# Designing a minibinder against an archaeal JAB domain-containing protein

Target, a JAB domain-containing protein from Archaea: MRLNEFIDSVNAAANKFFLRVEILAKTENAVKIRINLSGNIFLQFYYNQESNTSNYVLVGWNRRLYGRDSVGGRWHRHPADNPDEHDTSKDGKREVSPDEFLEEALHVLKAQWK

Starting minibinder: MRRRRFENREDFRKRLEELADEMEEAMKRNGLDSEAAREFLRIVRAKARHFDVRLDRELRRRFWDLMAKTDNAEFIAILIQILGLLQ

Predicted structure:
């Protein structure tokens, strides 16, 4: 995927949910994008087109709550009930779009909101 | 571009009204138009009109009740954003 196509996909996902996007850093081959939900909750999307490396994270109250990573082209999930775990099950290995990740993150927030 | 982003009461009012409008449209679009949602929306719009940034216990309770009743991601996102503008 080209870097600009990735940026467009994150923008489209954010617009679907009426969220604002902030580009934190951008180089020729990589981008880090933040979507702020509130003062305590944000998502971050990292993509490097050269290495095909992705890191998607939900952060709330200064803690990682959920994540999905691609390292060396292989995906895994950091599940909500144990974010330090590398979930490499079939669903944990599934590639997800920014839109899919954002939807997952919103449901994690609902489930953990007390 | 803006020298005073989030400038005072007008920026708060505008953003909260935008989210209230999006909430109302999401309620209609997703079959979530309930008495509880309408009451929450009425309170939010009143806060926008009066520049009332306070998050009182009653509004927090109504937020939790609405969050508990829905699996709709769009609605969840809007509710969280509304709560995030209040103190």
């Amino acid at each position: 995927m080209r870097l600009n196509e990735f940026i467009d996909s994150v923008n489209a996902a954010a617009n679907k949910f009426f969220l604002r996007v902030e580009i934190l850093a951008k180089t020729e081959n990589a981008v880090k994008i933040r979507i702020n939900l509130s003062g305590n909750i944000f998502l971050q999307f990292y993509y490097n087109q050269e290495s095909n490396t992705s890191n998607y994270v939900l952060v709330g109250w200064n803690r990682r709550l959920y994540g999905r990573d691609s390292v060396g082209g292989r995906w895994h999930r950091h599940p909500a009930d144990n974010p330090d775990e590398h979930d490499t099950s079939k669903d944990g290995k599934r590639e997800v779009s920014p839109d899919e990740f954002l939807e997952e993150a919103l449901h994690v927030l609902k489930a953990q909101w007390k | 571009m803006r020298r005073r982003r989030f400038e005072n009461r007008e920026d708060f009012r505008k953003r909260l009204e935008e989210l209230a409008d999006e909430m109302e449209e999401a309620m209609k679009r997703n079959g979530l138009d309930s008495e509880a949602a309408r009451e929450f929306l009425r309170i939010v719009r009143a806060k926008a009109r009066h520049f009332d940034v306070r998050l009182d216990r009653e509004l927090r309770r109504r937020f939790w009740d609405l969050m508990a009743k829905t699996d709709n991601a769009e609605f969840i996102a809007i509710l969280i954003q509304i709560l995030g503008l209040l103190q």

All structures and outcomes here are computed, with each effect judged by comparing predicted interfaces and none measured.

## Helices 3 and 4 and the target's C-terminal end

What does L83R, in binder helix 4, do to the starting design?

Prediction: The candidate scores above the starting design and becomes the reference. Both leucine and arginine pack against the target's W113, so the contacts alone do not explain the gain. Arginine may suit the spot because its long stem can lie against the ring while its charged tip stays in water.

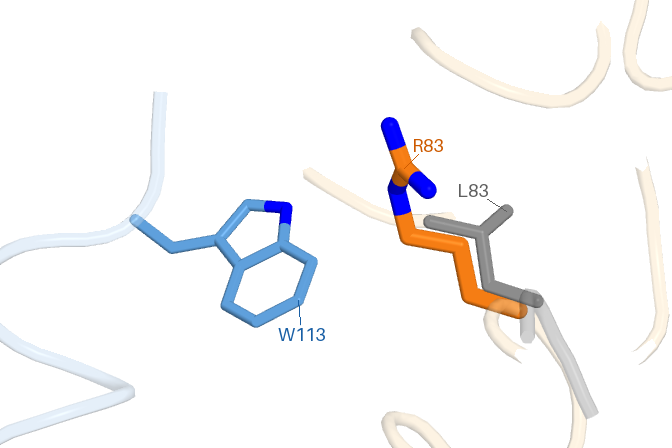
L83R beside the target's W113, with the old side chain gray, the new one orange and target residues blue. Dashes in these pictures mark polar contacts in a single prediction; the description keeps to bonds found in a majority of the models.

How does A68K, in binder helix 3, compare with the reference?

Prediction: It scores far below and is dropped. The alanine only grazes the target's K110, and with lysine the model cannot place the binder reliably. A long, positive side chain near K110 could cause crowding or repulsion, though no dependable pose is available to check this.

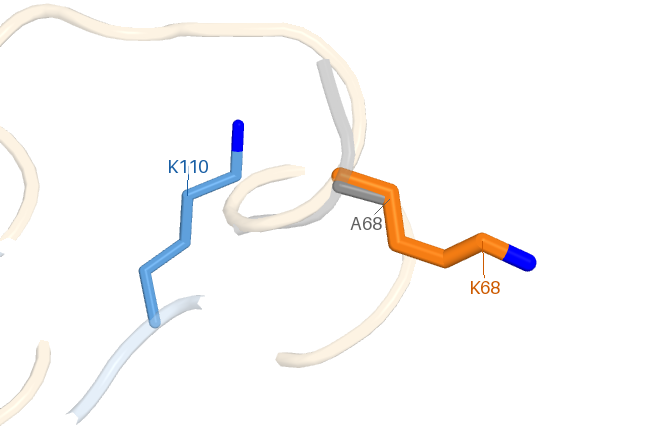
A68K and the target's K110, with the candidate laid onto the earlier design's pose.

What happens when A77F puts an aromatic ring in helix 4?

Prediction: The mutation is predicted to be strongly deleterious and is not kept. The binder's A77 nestles against the target's F17 and L106, whereas the phenylalanine candidate has no trustworthy pose. This hydrophobic patch probably leaves room for only a small side chain.

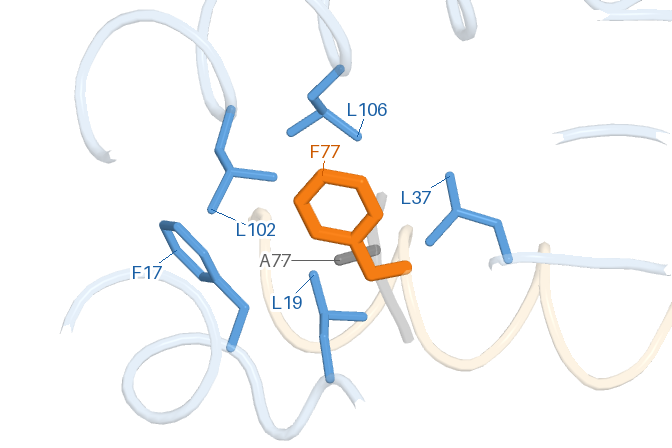
A77F among the target's F17, L19, L37, L102 and L106.

How does A68S fare in helix 3?

Prediction: A much weaker binder is expected, so alanine stays. Serine loses the light touch on the target's K110. Elsewhere, binder W64 gains packing on target W113, and binder I80 loses target L37. Since both serine and lysine fare badly, size or charge alone cannot be the reason. Alanine may help helix 3 hold its shape and position.

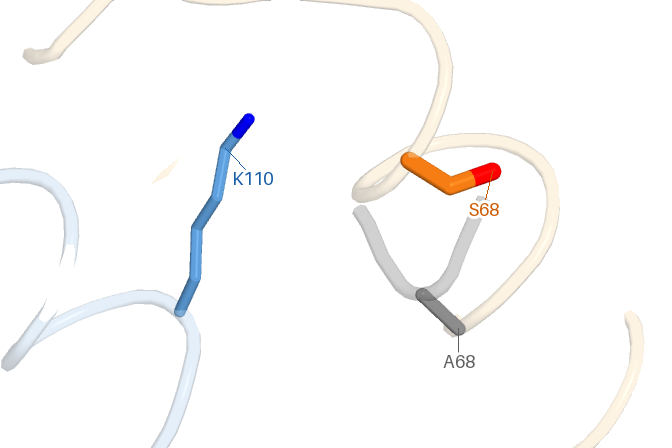
A68S near the target's K110.

What is the joint effect of R5M in helix 1, D71A in the loop before helix 4, and R83Y?

Prediction: The candidate scores far below the reference and is set aside. Binder position 5 has no lasting target contact with either residue, and Y83 still packs on the target's W113. D71A removes a salt bridge to target K110 and a backbone hydrogen bond to H107, which the alanine merely brushes. Binder M67 gains a backbone hydrogen bond to K110. The lost charge pair is a plausible cause, but the three mutations cannot be separated.

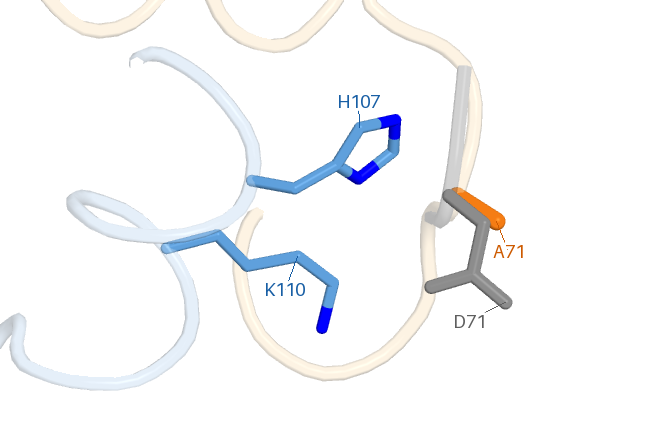
D71A with the target's H107 and K110.

## Helix 1 and the contacts at W113 and F18

Does F12M, in binder helix 1, change the outlook?

Prediction: It is predicted to be neutral, and the reference stands. Neither side chain holds a contact with the target, and one large hydrophobic residue apparently substitutes for the other.

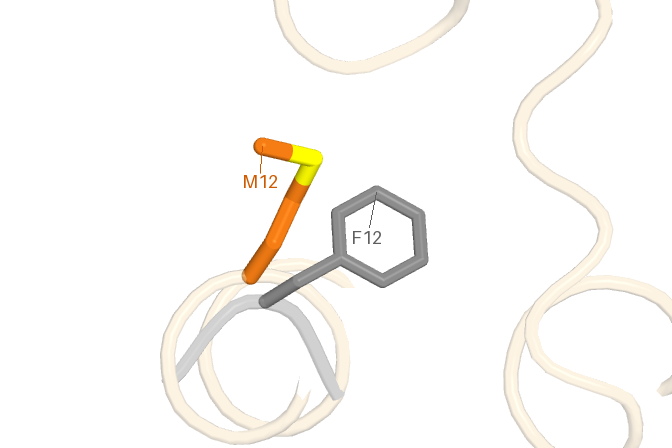
F12M, with no target residue close enough to be drawn.

What follows from F63K in helix 3?

Prediction: This candidate is expected to bind far more weakly and is discarded. The binder's F63 packs against the target's W113, while lysine hydrogen-bonds to that residue's backbone instead. The new bond seems a poor trade for a broad, nonpolar ring covering the tryptophan.

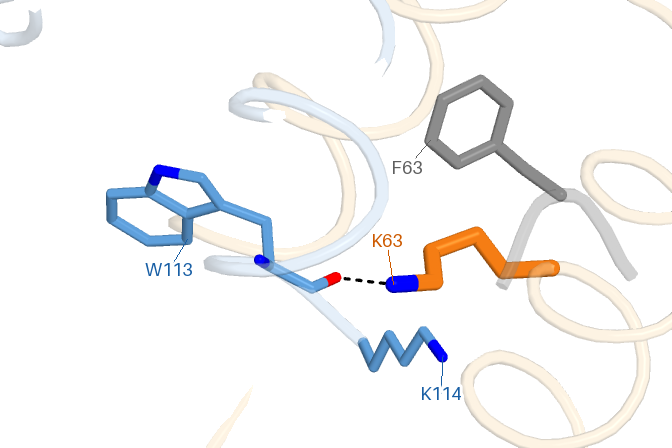
F63K beside the target's W113 and K114.

Where does E22L, in helix 1, leave the design?

Prediction: It scores about level with the reference and is not adopted. The glutamate packs on the target's F18, but leucine makes no consistent contact, and binder R15 loses its hydrogen bond to the F18 backbone. Meanwhile, binder R38 packs on F18, I76 packs on target H107, and R83 hydrogen-bonds to the backbone of target K114. These gains and losses may cancel.

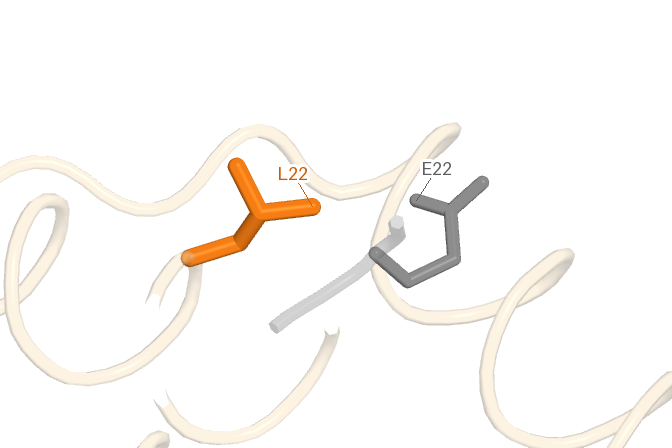
E22L, with the old binder laid onto the new pose and no target residue near enough to be drawn.

What does R5K do near the binder's N-terminus?

Prediction: Little change in binding is expected, and arginine is retained. The mutation preserves the positive charge, and neither residue engages the target consistently.

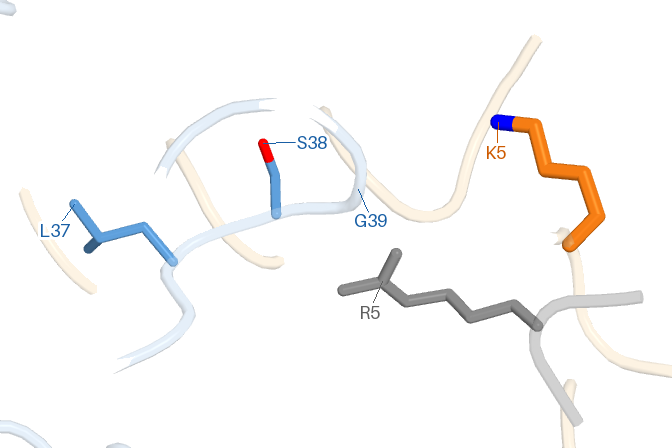
R5K with the target's L37, S38 and G39.

## The face around target F17 and F18, and positions off the interface

How do E22D in helix 1 and A73L and E74Q in helix 4 perform together?

Prediction: The combination is predicted to be beneficial and becomes the new reference, keeping R83. Like the glutamate before it, binder D22 packs on the target's F18. L73 keeps alanine's contacts with target F17 and E103 and also reaches L106 and H107. Q74 still packs on F17 and F18 and adds a hydrogen bond to the backbone of target K16.

Elsewhere, binder E25 gains packing on F18, and Q81 on target L37. The binder gives up the R15 hydrogen bond to F18, the D71 backbone bond to H107 and the I76 packing on L106. Leucine plausibly fills spare room, and glutamine's amide can donate a hydrogen bond that a charged glutamate cannot. Still, no single mutation can be credited.

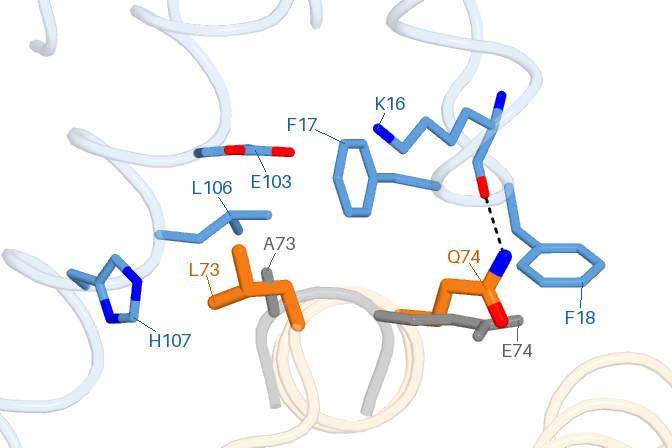
A73L and E74Q with the target's K16, F17, F18, E103, L106 and H107.

What comes of E58D in binder helix 3?

Prediction: It scores below the reference and is left behind. Neither acid has a stable target contact, yet the pose shifts. Binder R15 and E18 lose their contacts with the target's R20, including the E18 salt bridge. Binder W64 gains a hydrogen bond to the backbone of target K114, while D71 and L73 gain packing on target L106 and L19, respectively. Aspartate is less suited to helices than glutamate, so the effect may travel through the binder's fold.

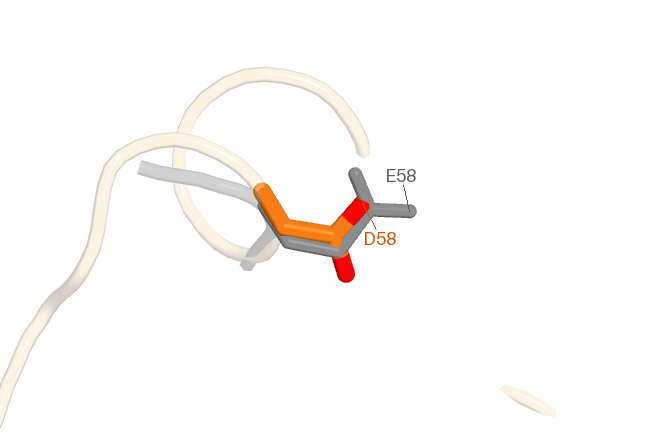
E58D, with the old binder laid onto the new pose and no target residue within drawing range.

And what of D11E in helix 1?

Prediction: The effect is predicted to be neutral, so the reference is unchanged. The side chain lengthens but keeps its charge, and neither version has a persistent contact with the target.

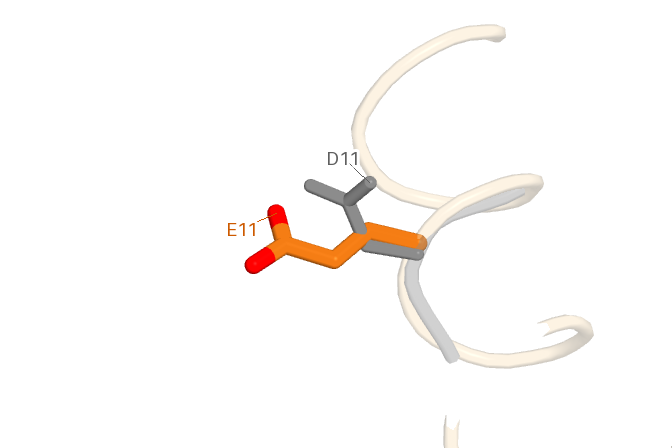
D11E, with no target residue near enough to show.

How does A26L, further along helix 1, compare?

Prediction: The candidate scores about the same and is not carried forward. Neither alanine nor leucine settles against the target, so the added bulk offers no direct packing. Binder A77 picks up target F17, while binder E25 lets go of F18.

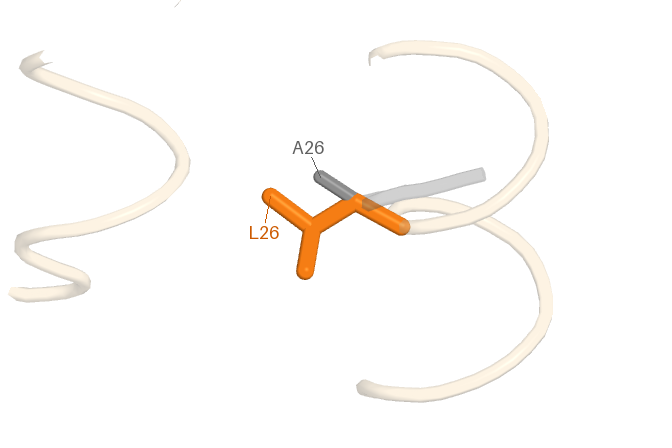
A26L, with no target residue close enough to appear.

## The helix 4 core and helix 3

What is the result of R15S in helix 1 with A77Q and R83I in helix 4?

Prediction: The trio is predicted to be highly deleterious and is rejected. In the reference, binder R15 packs on the target's R20 despite their like charges, A77 packs on L106, and R83 on W113. The candidate yields no reliable pose. A poor fit for glutamine at position 77 would agree with A77F, but the other two mutations may contribute.

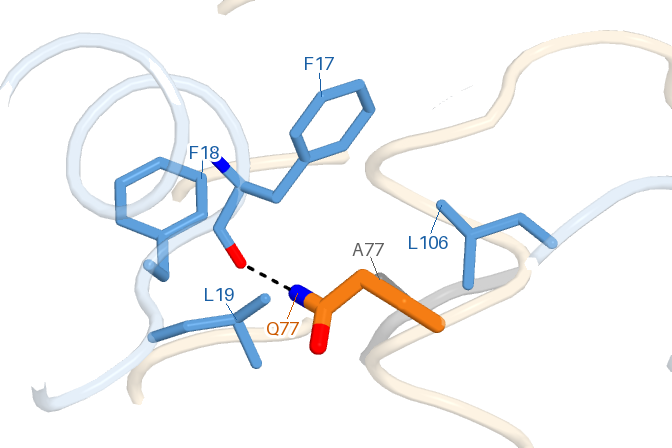
A77Q among the target's F17, F18, L19 and L106.

What happens with A68F in helix 3 plus Q74L and I78T in helix 4?

Prediction: A far weaker binder is expected, and none of these mutations is kept. The binder adopts a different pose. Its A68 grazes the target's K110 and K114, whereas F68 grazes only K110. L74 packs on target L37, replacing glutamine's contacts with K16, F17 and F18. T78 just brushes target S38, where isoleucine packs on F18. Losing the hold on both phenylalanines could explain the drop, as could replacing A68 again.

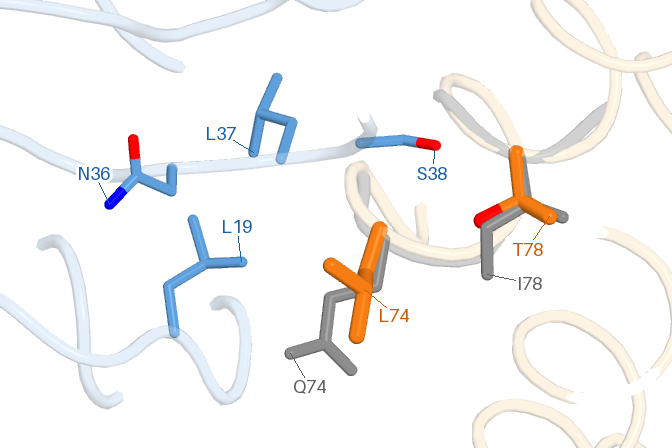
Q74L and I78T with the target's L19, N36, L37 and S38, the old binder laid onto the new pose.

How does M67D, in helix 3, affect the design?

Prediction: It scores far below the reference, which keeps its methionine. Binder M67 packs on the target's K110 and W113, but aspartate holds no target contact. The pose shifts, bringing binder M27, L32 and F40 onto W113 and separating R15 and E18 from target R20. A short, charged side chain probably cannot replace methionine's nonpolar surface, even with a lysine nearby.

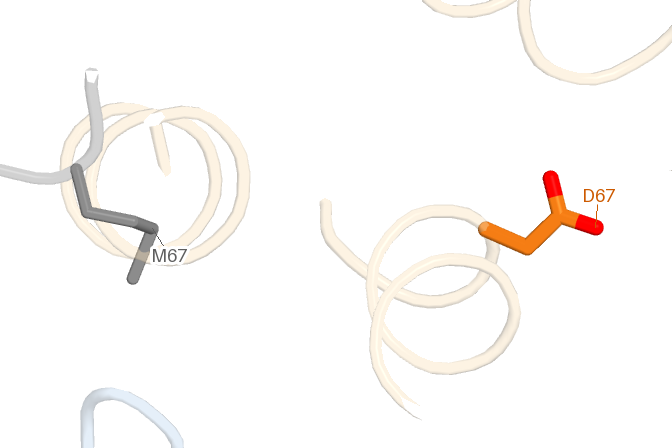
M67D, with the old binder laid onto the new pose and no target residue close enough to draw.

## What this target wants from a binder

The best design carries E22D, A73L, E74Q and L83R. It scores far above the starting design, and its interface is predicted with confidence.

Final sequence: MRRRRFENREDFRKRLEELADDMEEAMKRNGLDSEAAREFLRIVRAKARHFDVRLDRELRRRFWDLMAKTDNLQFIAILIQIRGLLQ

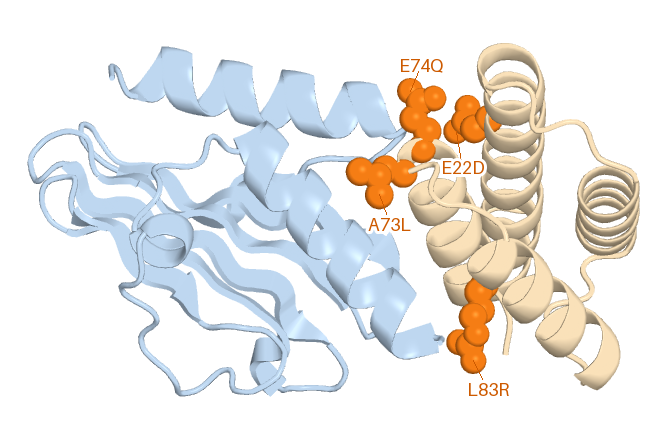
The whole final complex, with the target pale blue, the binder pale orange and side chains that differ from the start as orange spheres.

The predictions favor hydrophobic cover for the target's W113 from binder F63, M67 and I80, with arginine preferred over leucine at position 83. Along helix 4, they favor a small A77 against target L106. They also favor L73 and Q74, introduced together with D22: a larger nonpolar side chain spanning target F17 to H107, and an amide that bonds to the K16 backbone.

Around this core, binder I78, D22 and E25 pack on target F18, and Q81 bonds to its backbone. Binder D71 and E18 form salt bridges with target K110 and R20, respectively, though neither bridge is tested alone.

The predictions argue against charged replacements at binder positions 63 and 67, bulk at 77, and replacing A68. Conservative changes at 5, 11 and 12 and leucine at 26 make little difference, but E58D suggests that even a position without target contacts can matter.